The surface that this binder covers is a mixed one: helices that show greasy side chains between small polar ones, a loop rich in positive charge, and a strand whose backbone is open to pairing. It belongs to the target, a CASTOR ACT domain-containing protein from Harpellales. Everything said here about structure and binding is what a structure prediction model expects, not something measured, and real binding may differ.

Target sequence: MELWVIRVDRSVGFSVGSELSPLLEKLDFYNFTLTSNEQSLVIGSKRKSDLESVETAISSALSNLKTGSQGIAKDELFKVERGWNGLVVNGQLDFGLVGILAHISGILAAQKISIFAISTYDTDYILLKEDNMEKAIEKLIEAKISVE

Starting binder sequence: MTKEERFLERLRELLREARSVPVEKLSKKEKRRYKKRLRDMGFEAAKELEDNPSFGFKAMREFMDALDEILGKDEDEDENGRKGRLVRLNPNN

Structure prediction before any mutation:
Amino acid sequence: MELWVIRVDRSVGFSVGSELSPLLEKLDFYNFTLTSNEQSLVIGSKRKSDLESVETAISSALSNLKTGSQGIAKDELFKVERGWNGLVVNGQLDFGLVGILAHISGILAAQKISIFAISTYDTDYILLKEDNMEKAIEKLIEAKISVE
Amino acid sequence: MTKEERFLERLRELLREARSVPVEKLSKKEKRRYKKRLRDMGFEAAKELEDNPSFGFKAMREFMDALDEILGKDEDEDENGRKGRLVRLNPNN
């Protein structure tokens, strides 16, 4: 499953999570965060065409924007970071053991592997670029973390 | 015709075009490229629905499902699982 990390400017005047829900519901994974400063959307699918469709839908919705005067370039309104893969922590979420995400991220940081982390009620998702996956898995196994 | 009716008719025209293609004569790459072109045309047509984008995206979902039925679903080409992976970790073992 490939993952894409998407930022949509807050000033666009609509919620991509709400407006795109018919497309997002088809995905194997999505996570949407809305703040006063940004809209952050992480999408994942076994089929790259599903990710492309979400990107095209965002671009289409942005082309219809009426912002006061003209002048904001559409590529400044959203950005896409492609080629992410994921690690997901199996088992019980127990943050009384404060070390699991920190332990994994510390191993990856020692290898200078950049991560994008998403914590849910049940688990942590740790995203990294696909070129780093083999090294990451190797180092995690060396640290006695089993891989399914 | 309303904007919505014109849009749905446009999608039906694109589906009729897709059904007329001799799919067996297209390579896997050609099918994927043609399907992407038809999706892009559908999203371009959806721009006319600026005041009802959810209707447009709902219709586009059904349209893309129909394209998959006609032209075949595409899979990630990396079937050995080395690209596009979500890997489970067992830190307790």
């Amino acid at each position: 499953m490939e993952l894409w990390v998407i930022r949509v400017d807050r000033s666009v005047g609509f919620s991509v999570g709400s407006e795109l829900s018919p497309l997002l519901e088809k995905l194997d994974f999505y996570n949407f965060t809305l703040t006063s400063n940004e809209q952050s959307l992480v999408i994942g699918s076994k089929r790259k065409s599903d990710l492309e469709s979400v990107e095209t839908a965002i671009s289409s919705a942005l082309s219809n924007l009426k912002t006061g005067s003209q002048g904001i370039a559409k590529d400044e309104l959203f950005k896409v970071e492609r080629g992410w893969n994921g690690l997901v922590v199996n088992g019980q979420l127990d943050f009384g053991l404060v070390g699991i995400l920190a332990h994994i991220s510390g191993i990856l940081a020692a290898q200078k592997i950049s991560i994008f982390a998403i914590s849910t009620y049940d688990t942590d998702y740790i995203l990294l670029k696909e070129d780093n996956m083999e090294k990451a898995i190797e180092k995690l196994i060396e640290a006695k973390i089993s891989v399914e | 015709m309303t904007k919505e009716e014109r849009f749905l008719e446009r999608l039906r025209e694109l589906l009729r075009e897709a059904r007329s293609v001799p799919v067996e004569k297209l390579s896997k790459k050609e099918k994927r490229r043609y399907k992407k072109r038809l999706r892009d045309m559908g999203f371009e047509a959806a721009k006319e629905l600026e005041d009802n984008p959810s209707f447009g995206f709902k219709a586009m979902r059904e349209f893309m499902d129909a394209l998959d039925e006609i032209l075949g679903k595409d899979e990630d080409e990396d079937e050995n699982g080395r690209k596009g992976r979500l890997v489970r970790l067992n830190p307790n073992n």

On the target, L20, L23, A57 and A61 are among the greasy helix residues, K46 and R47 supply charge in the loop, and G86 to N90 include the open strand. The 93-residue binder lays helices 2 and 3 over the target's helices and pairs its own short strand, residues 87 to 89, with the target's strand. The starting design is the first parent; a variant replaces it only if predicted binding improves.

The first variant has one mutation, E77→W, in a binder loop. What does a large aromatic do there?

Prediction: the variant comes out behind, and the parent stays. E77 has no steady contact with the target, so little is lost with it. The model finds no reliable position for W77, so the contacts don't explain the drop.

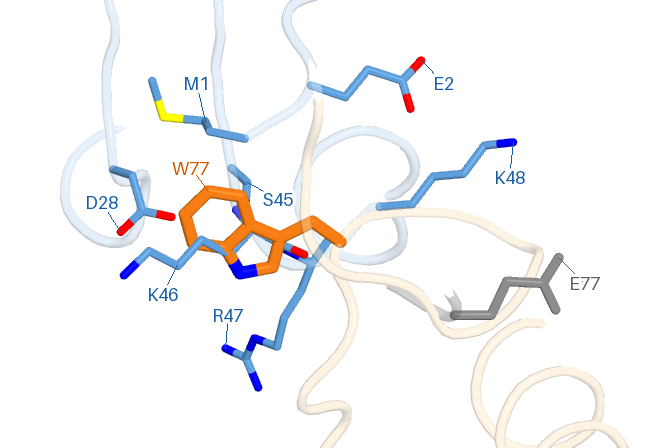
Close-up of E77→W laid onto the earlier design's pose, near the target's E2, K46 and R47, with the old side chain gray, the new one orange and the target's residues blue. Here and below, any dashes link polar atoms that lie close in one sampled model; the text goes by what most predictions agree on, which may be fewer bonds.

Next comes R61→W, on the binder's helix 3. Can a tryptophan stand in for an arginine here?

Prediction: binding is reduced, and R61 stays. In the parent, R61 forms a salt bridge with the target's E25, hydrogen-bonds to the backbone of P22 and lies against K26. W61 is not placed with confidence. A likely reason is charge: tryptophan has none to offer E25.

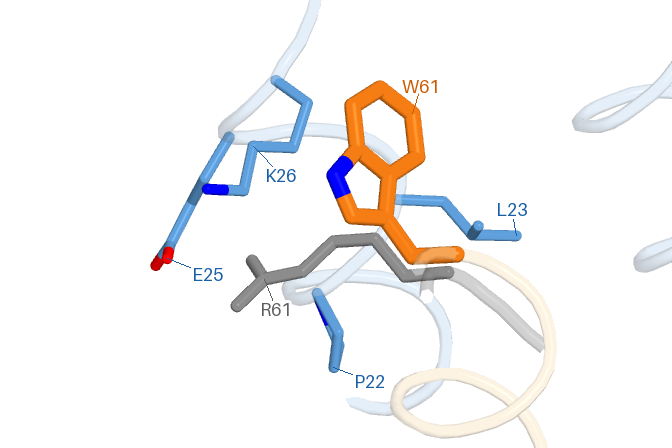
Close-up of R61→W, with the target's P22, L23, E25 and K26.

Also on helix 3, S54→R swaps a small side chain for a long, charged one. Is there a use for the extra reach?

Prediction: this variant comes out ahead and becomes the parent. S54 makes only slight contact with the target's E19 and P22. R54 lies against P22 and its side chain hydrogen-bonds to the backbone of S18, probably because it is long and polar enough to get there. Elsewhere, the binder's R82 gains salt bridges with the target's E130 and D131.

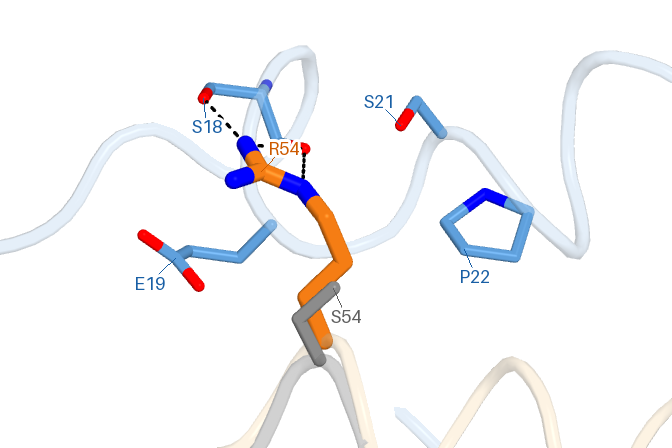
Close-up of S54→R, with the target's S18, E19, S21 and P22.

Two tyrosines arrive together in the next variant: M64→Y on helix 3 and N92→Y near the end of the chain. How does the interface take them?

Prediction: binding is strongly reduced, so neither mutation is kept. M64 rests on the target's S53, while N92 has no steady contact. Neither tyrosine gets a dependable position. Tyrosine's bulk may suit the spot beside S53 poorly, but the two changes can't be told apart.

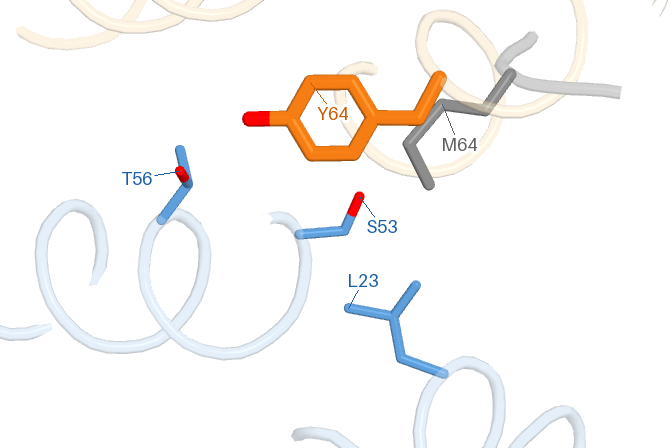
Close-up of M64→Y, with the target's L23, S53 and T56.

The parent now carries R54. What becomes of E77→W when it is made in this new setting?

Prediction: the variant falls far behind, and E77 remains. As before, E77 touches nothing steadily and W77 has no trustworthy placement. The contacts offer no explanation for the size of the loss.

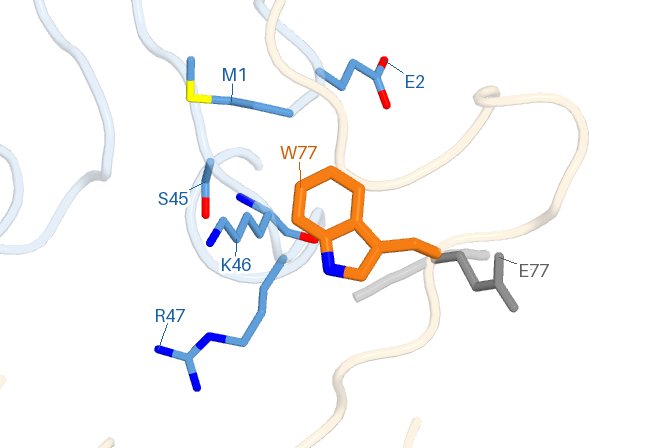
Close-up of E77→W laid onto the earlier design's pose, with the target's M1, E2, S45, K46 and R47.

Now E50→L, in the loop before helix 3, is paired with V87→A, on the binder's strand. Does trading charge for grease at one site and trimming the other help?

Prediction: binding is greatly reduced, and both mutations are dropped. E50 rests on the target's N64. V87 packs against M133 and I137, and its backbone pairs with G86 and V88. No confident contacts are modelled for L50 or A87. Alanine's smaller size probably leaves M133 and I137 less well covered, though the share of each mutation is unknown.

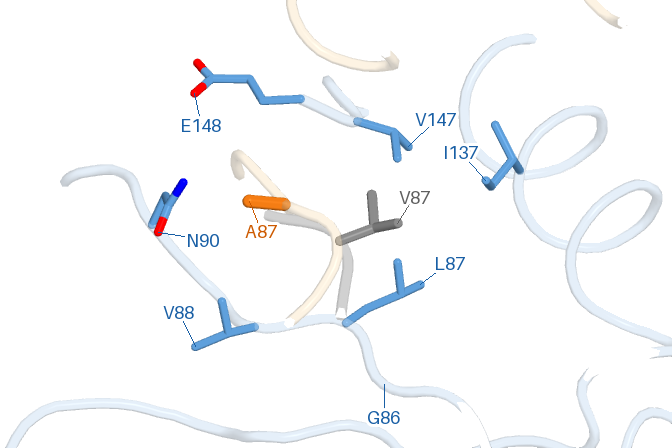
Close-up of V87→A, with the target's G86, L87, V88 and I137 among the residues drawn.

Three mutations come next: R61→K and D68→N on helix 3, and P91→I just after the strand. Are these gentle swaps tolerated?

Prediction: the variant comes out far behind, and the parent is unchanged. R61 lies along the target's K26, D68 forms a salt bridge with R47, and P91 sits on V89 and I100. None of the replacements has a settled position. Asparagine has no charge with which to keep the bridge to R47, which may contribute, but the three effects are not separated.

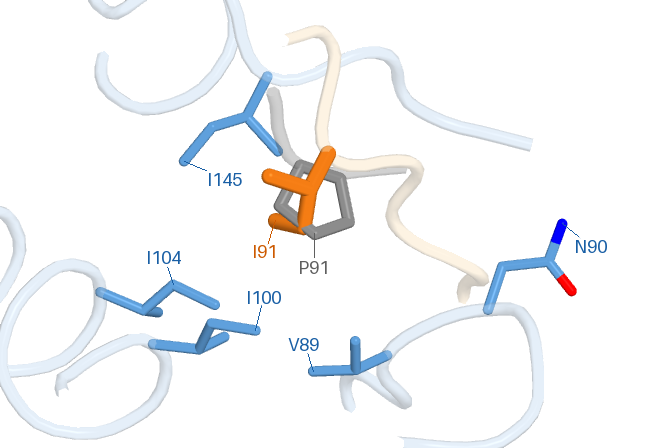
Close-up of P91→I, with the target's V89, N90, I100, I104 and I145.

At the start of helix 3, P53→E adds a negative charge. What does it do there?

Prediction: binding is essentially unchanged, so P53 is kept. P53 packs on the target's E19. E53 touches A61 instead and brings its charge close to that of E19. A plausible reading is that this repulsion offsets the new contact.

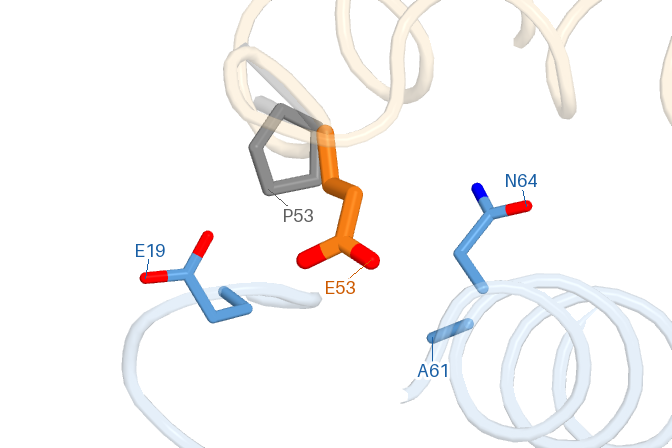
Close-up of P53→E, with the target's E19, A61 and N64.

On helix 2, F43→M exchanges an aromatic ring for a flexible chain. Is any greasy side chain enough?

Prediction: binding drops sharply, and F43 stays. Its ring packs among the target's L23, S53, T56 and A57, and its backbone hydrogen-bonds to S60. M43 can't be placed confidently. Losing the broad ring is the likely cost.

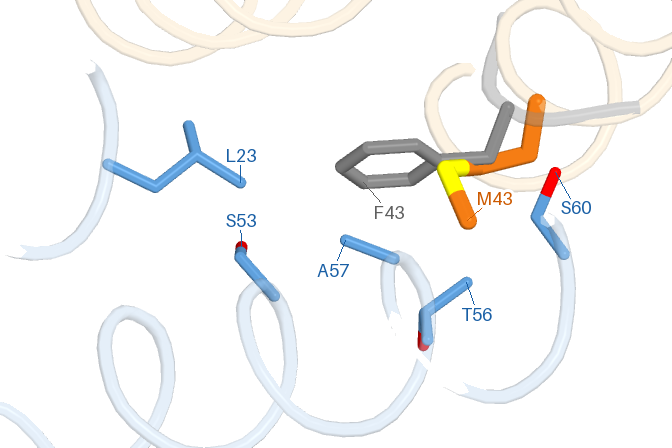
Close-up of F43→M laid onto the earlier design's pose, with the target's L23, S53, T56, A57 and S60.

In the loop just before the strand, L86→F goes the other way, from a branched chain to a ring. Is there room for it?

Prediction: the variant comes out ahead, and F86 joins the parent. L86 already touches the target's M1, G86, V88 and Y125. F86 keeps all four and adds L3, F29 and L87, presumably because the larger ring covers more greasy surface. Some contacts around the binder's D76 and R82 are lost.

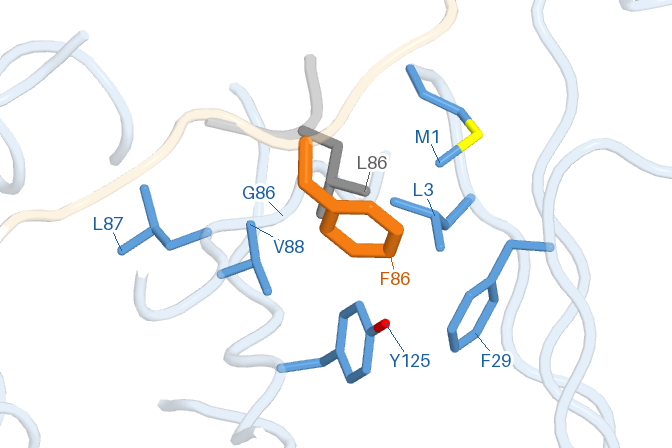
Close-up of L86→F, with the target's M1, L3, F29, G86, L87, V88 and Y125.

Another triple variant joins K47→V on helix 2, R82→F in a loop and L89→Y on the strand. How does the parent fare with all three?

Prediction: it fares much worse, and none is kept. K47 packs on the target's S60 and S63, R82 only grazes E148, and L89 is surrounded by L87, I104, L140 and I145. The new side chains have no clear placement. Tyrosine's size and polar group may suit that greasy pocket badly, but no single mutation can be blamed.

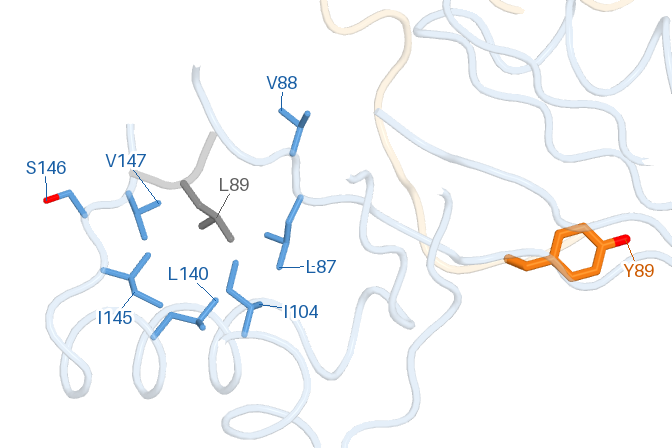
Close-up of L89→Y laid onto the earlier design's pose, with the target's L87, I104, L140 and I145 among the residues drawn.

The next variant combines E77→W with L89→I. What happens when the loop tryptophan is made alongside a subtle change on the strand?

Prediction: binding is improved, and both mutations enter the parent. W77 now has a modelled position, against the target's E2, W4, K46, R47, K48 and L51, with side-chain hydrogen bonds to the backbone of S45 and K46. I89 keeps the greasy contacts and strand pairing of L89 and adds V89. The tryptophan's large surface plausibly helps, but F86 is also new since W77 was last tried, so the credit stays shared.

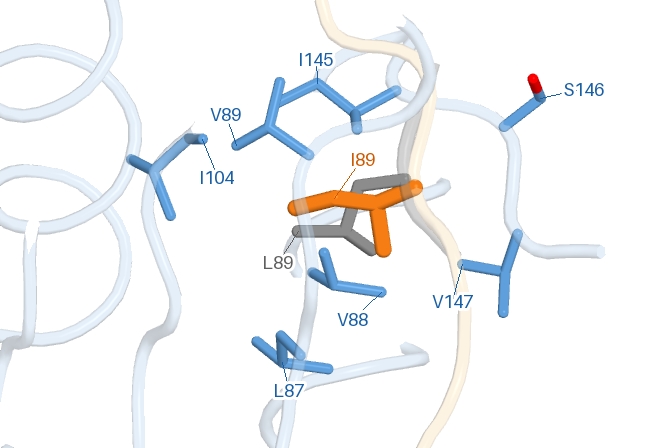
Close-up of L89→I, with the target's L87, V88, V89, I104 and I145 among the residues drawn.

T2→S and E24→D, both in loops, now accompany P53→L on helix 3. Does this trio change anything?

Prediction: the variant comes out ahead, and all three mutations are carried forward. Positions 2 and 24 have no steady target contact before or after. L53 keeps P53's contact with the target's E19 and adds A61, so its greasy bulk is the likelier source of the gain, though nothing isolates it.

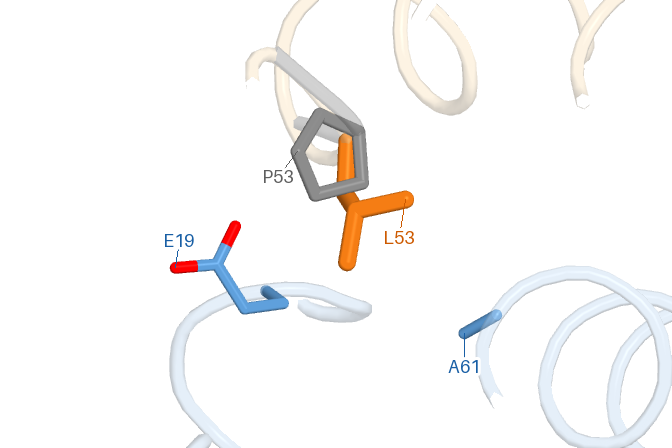
Close-up of P53→L, with the target's E19 and A61.

E50→P puts a proline in the loop leading into helix 3. Is the charge there worth keeping?

Prediction: binding is improved without it, and P50 joins the parent. Both side chains pack on the target's N64. Elsewhere, the binder's F57 gains contact with A61 while R39 loses a salt bridge with E52. These contacts don't clearly account for the gain.

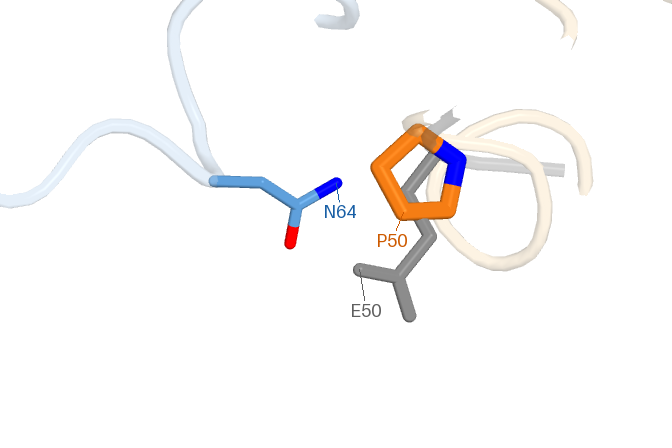
Close-up of E50→P, with the target's N64.

With leucine now at position 53, L53→Y tests a larger, more polar side chain. Does it do better?

Prediction: the variant comes out behind, and L53 stays. L53 touches the target's F14, E19 and A61. Y53 keeps the last two and gains a hydrogen bond to the backbone of A61, but gives up F14. That lost greasy contact probably outweighs the new bond.

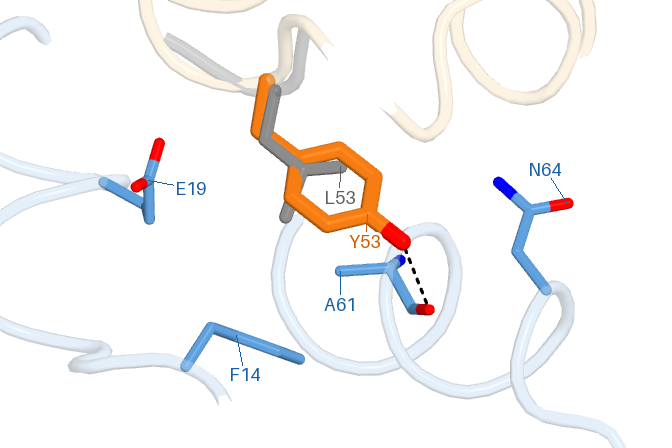
Close-up of L53→Y, with the target's F14, E19, A61 and N64.

F43→Y keeps the ring on helix 2 and adds a hydroxyl. Is that a harmless addition?

Prediction: binding is reduced, so F43 is retained. Y43 still packs on the target's S53, T56 and A57, and its side chain hydrogen-bonds to the backbone of S53. But contact with L23 and the backbone bond to S60 disappear. The polar hydroxyl seems a poor trade for greasy contact.

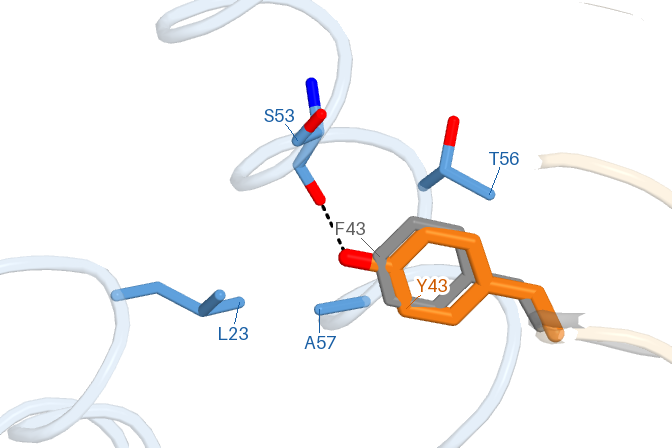
Close-up of F43→Y, with the target's L23, S53, T56 and A57.

Finally for the loops, P50→Q is made together with E75→Q. Do two neutral, polar side chains serve as well?

Prediction: they do not; the variant comes out behind, and the parent stands. Q50 still packs on the target's N64, as P50 does. E75 only brushes R47, and Q75 loses even that. The contacts explain little, and the two mutations remain entangled.

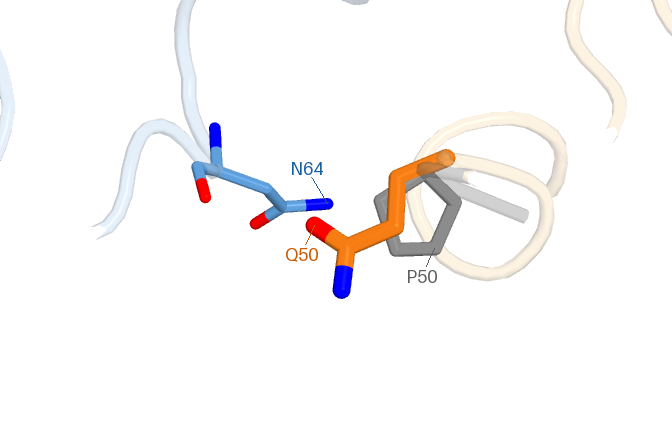
Close-up of P50→Q, with the target's N64.

The overall best is therefore the parent that gained P50. Relative to the starting design it carries T2→S, E24→D, E50→P, P53→L, S54→R, E77→W, L86→F and L89→I, and its predicted binding is far better.

Final binder sequence: MSKEERFLERLRELLREARSVPVDKLSKKEKRRYKKRLRDMGFEAAKELPDNLRFGFKAMREFMDALDEILGKDEDWDENGRKGRFVRINPNN

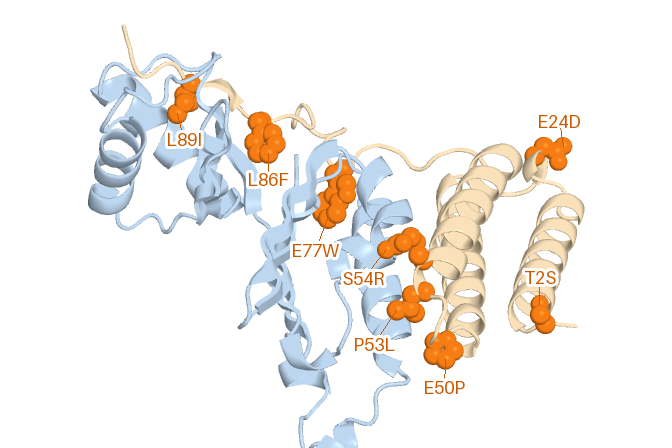
The whole final complex, with the target pale blue, the binder pale orange and the side chains that differ from the start shown as orange spheres.

What does this target want from a binder? Over its helices, the predictions favor a plain aromatic ring at position 43, since both methionine and tyrosine fall behind phenylalanine. They favor arginine at 54, reaching S18, and a greasy leucine at 53, although its gain came with two other mutations. Arginine at 61 looks worth keeping: tryptophan alone does worse, and lysine fails in company.

Along the target's strand, phenylalanine at 86 is favored on its own evidence. Position 89 appears to want a greasy side chain, leucine or isoleucine, while keeping valine at 87 is a more tentative lesson. Near the charged loop, tryptophan at 77 is favored only in the later setting, beside F86 and I89. Proline at 50 is favored over glutamate, for reasons the contacts don't show.

The predictions advise against trading greasy contact for a hydroxyl at 43 or 53. More cautiously, because the mutations came in groups, they also advise against tyrosine at 64 or 89 and against removing the negative charge at 68 that faces the target's R47.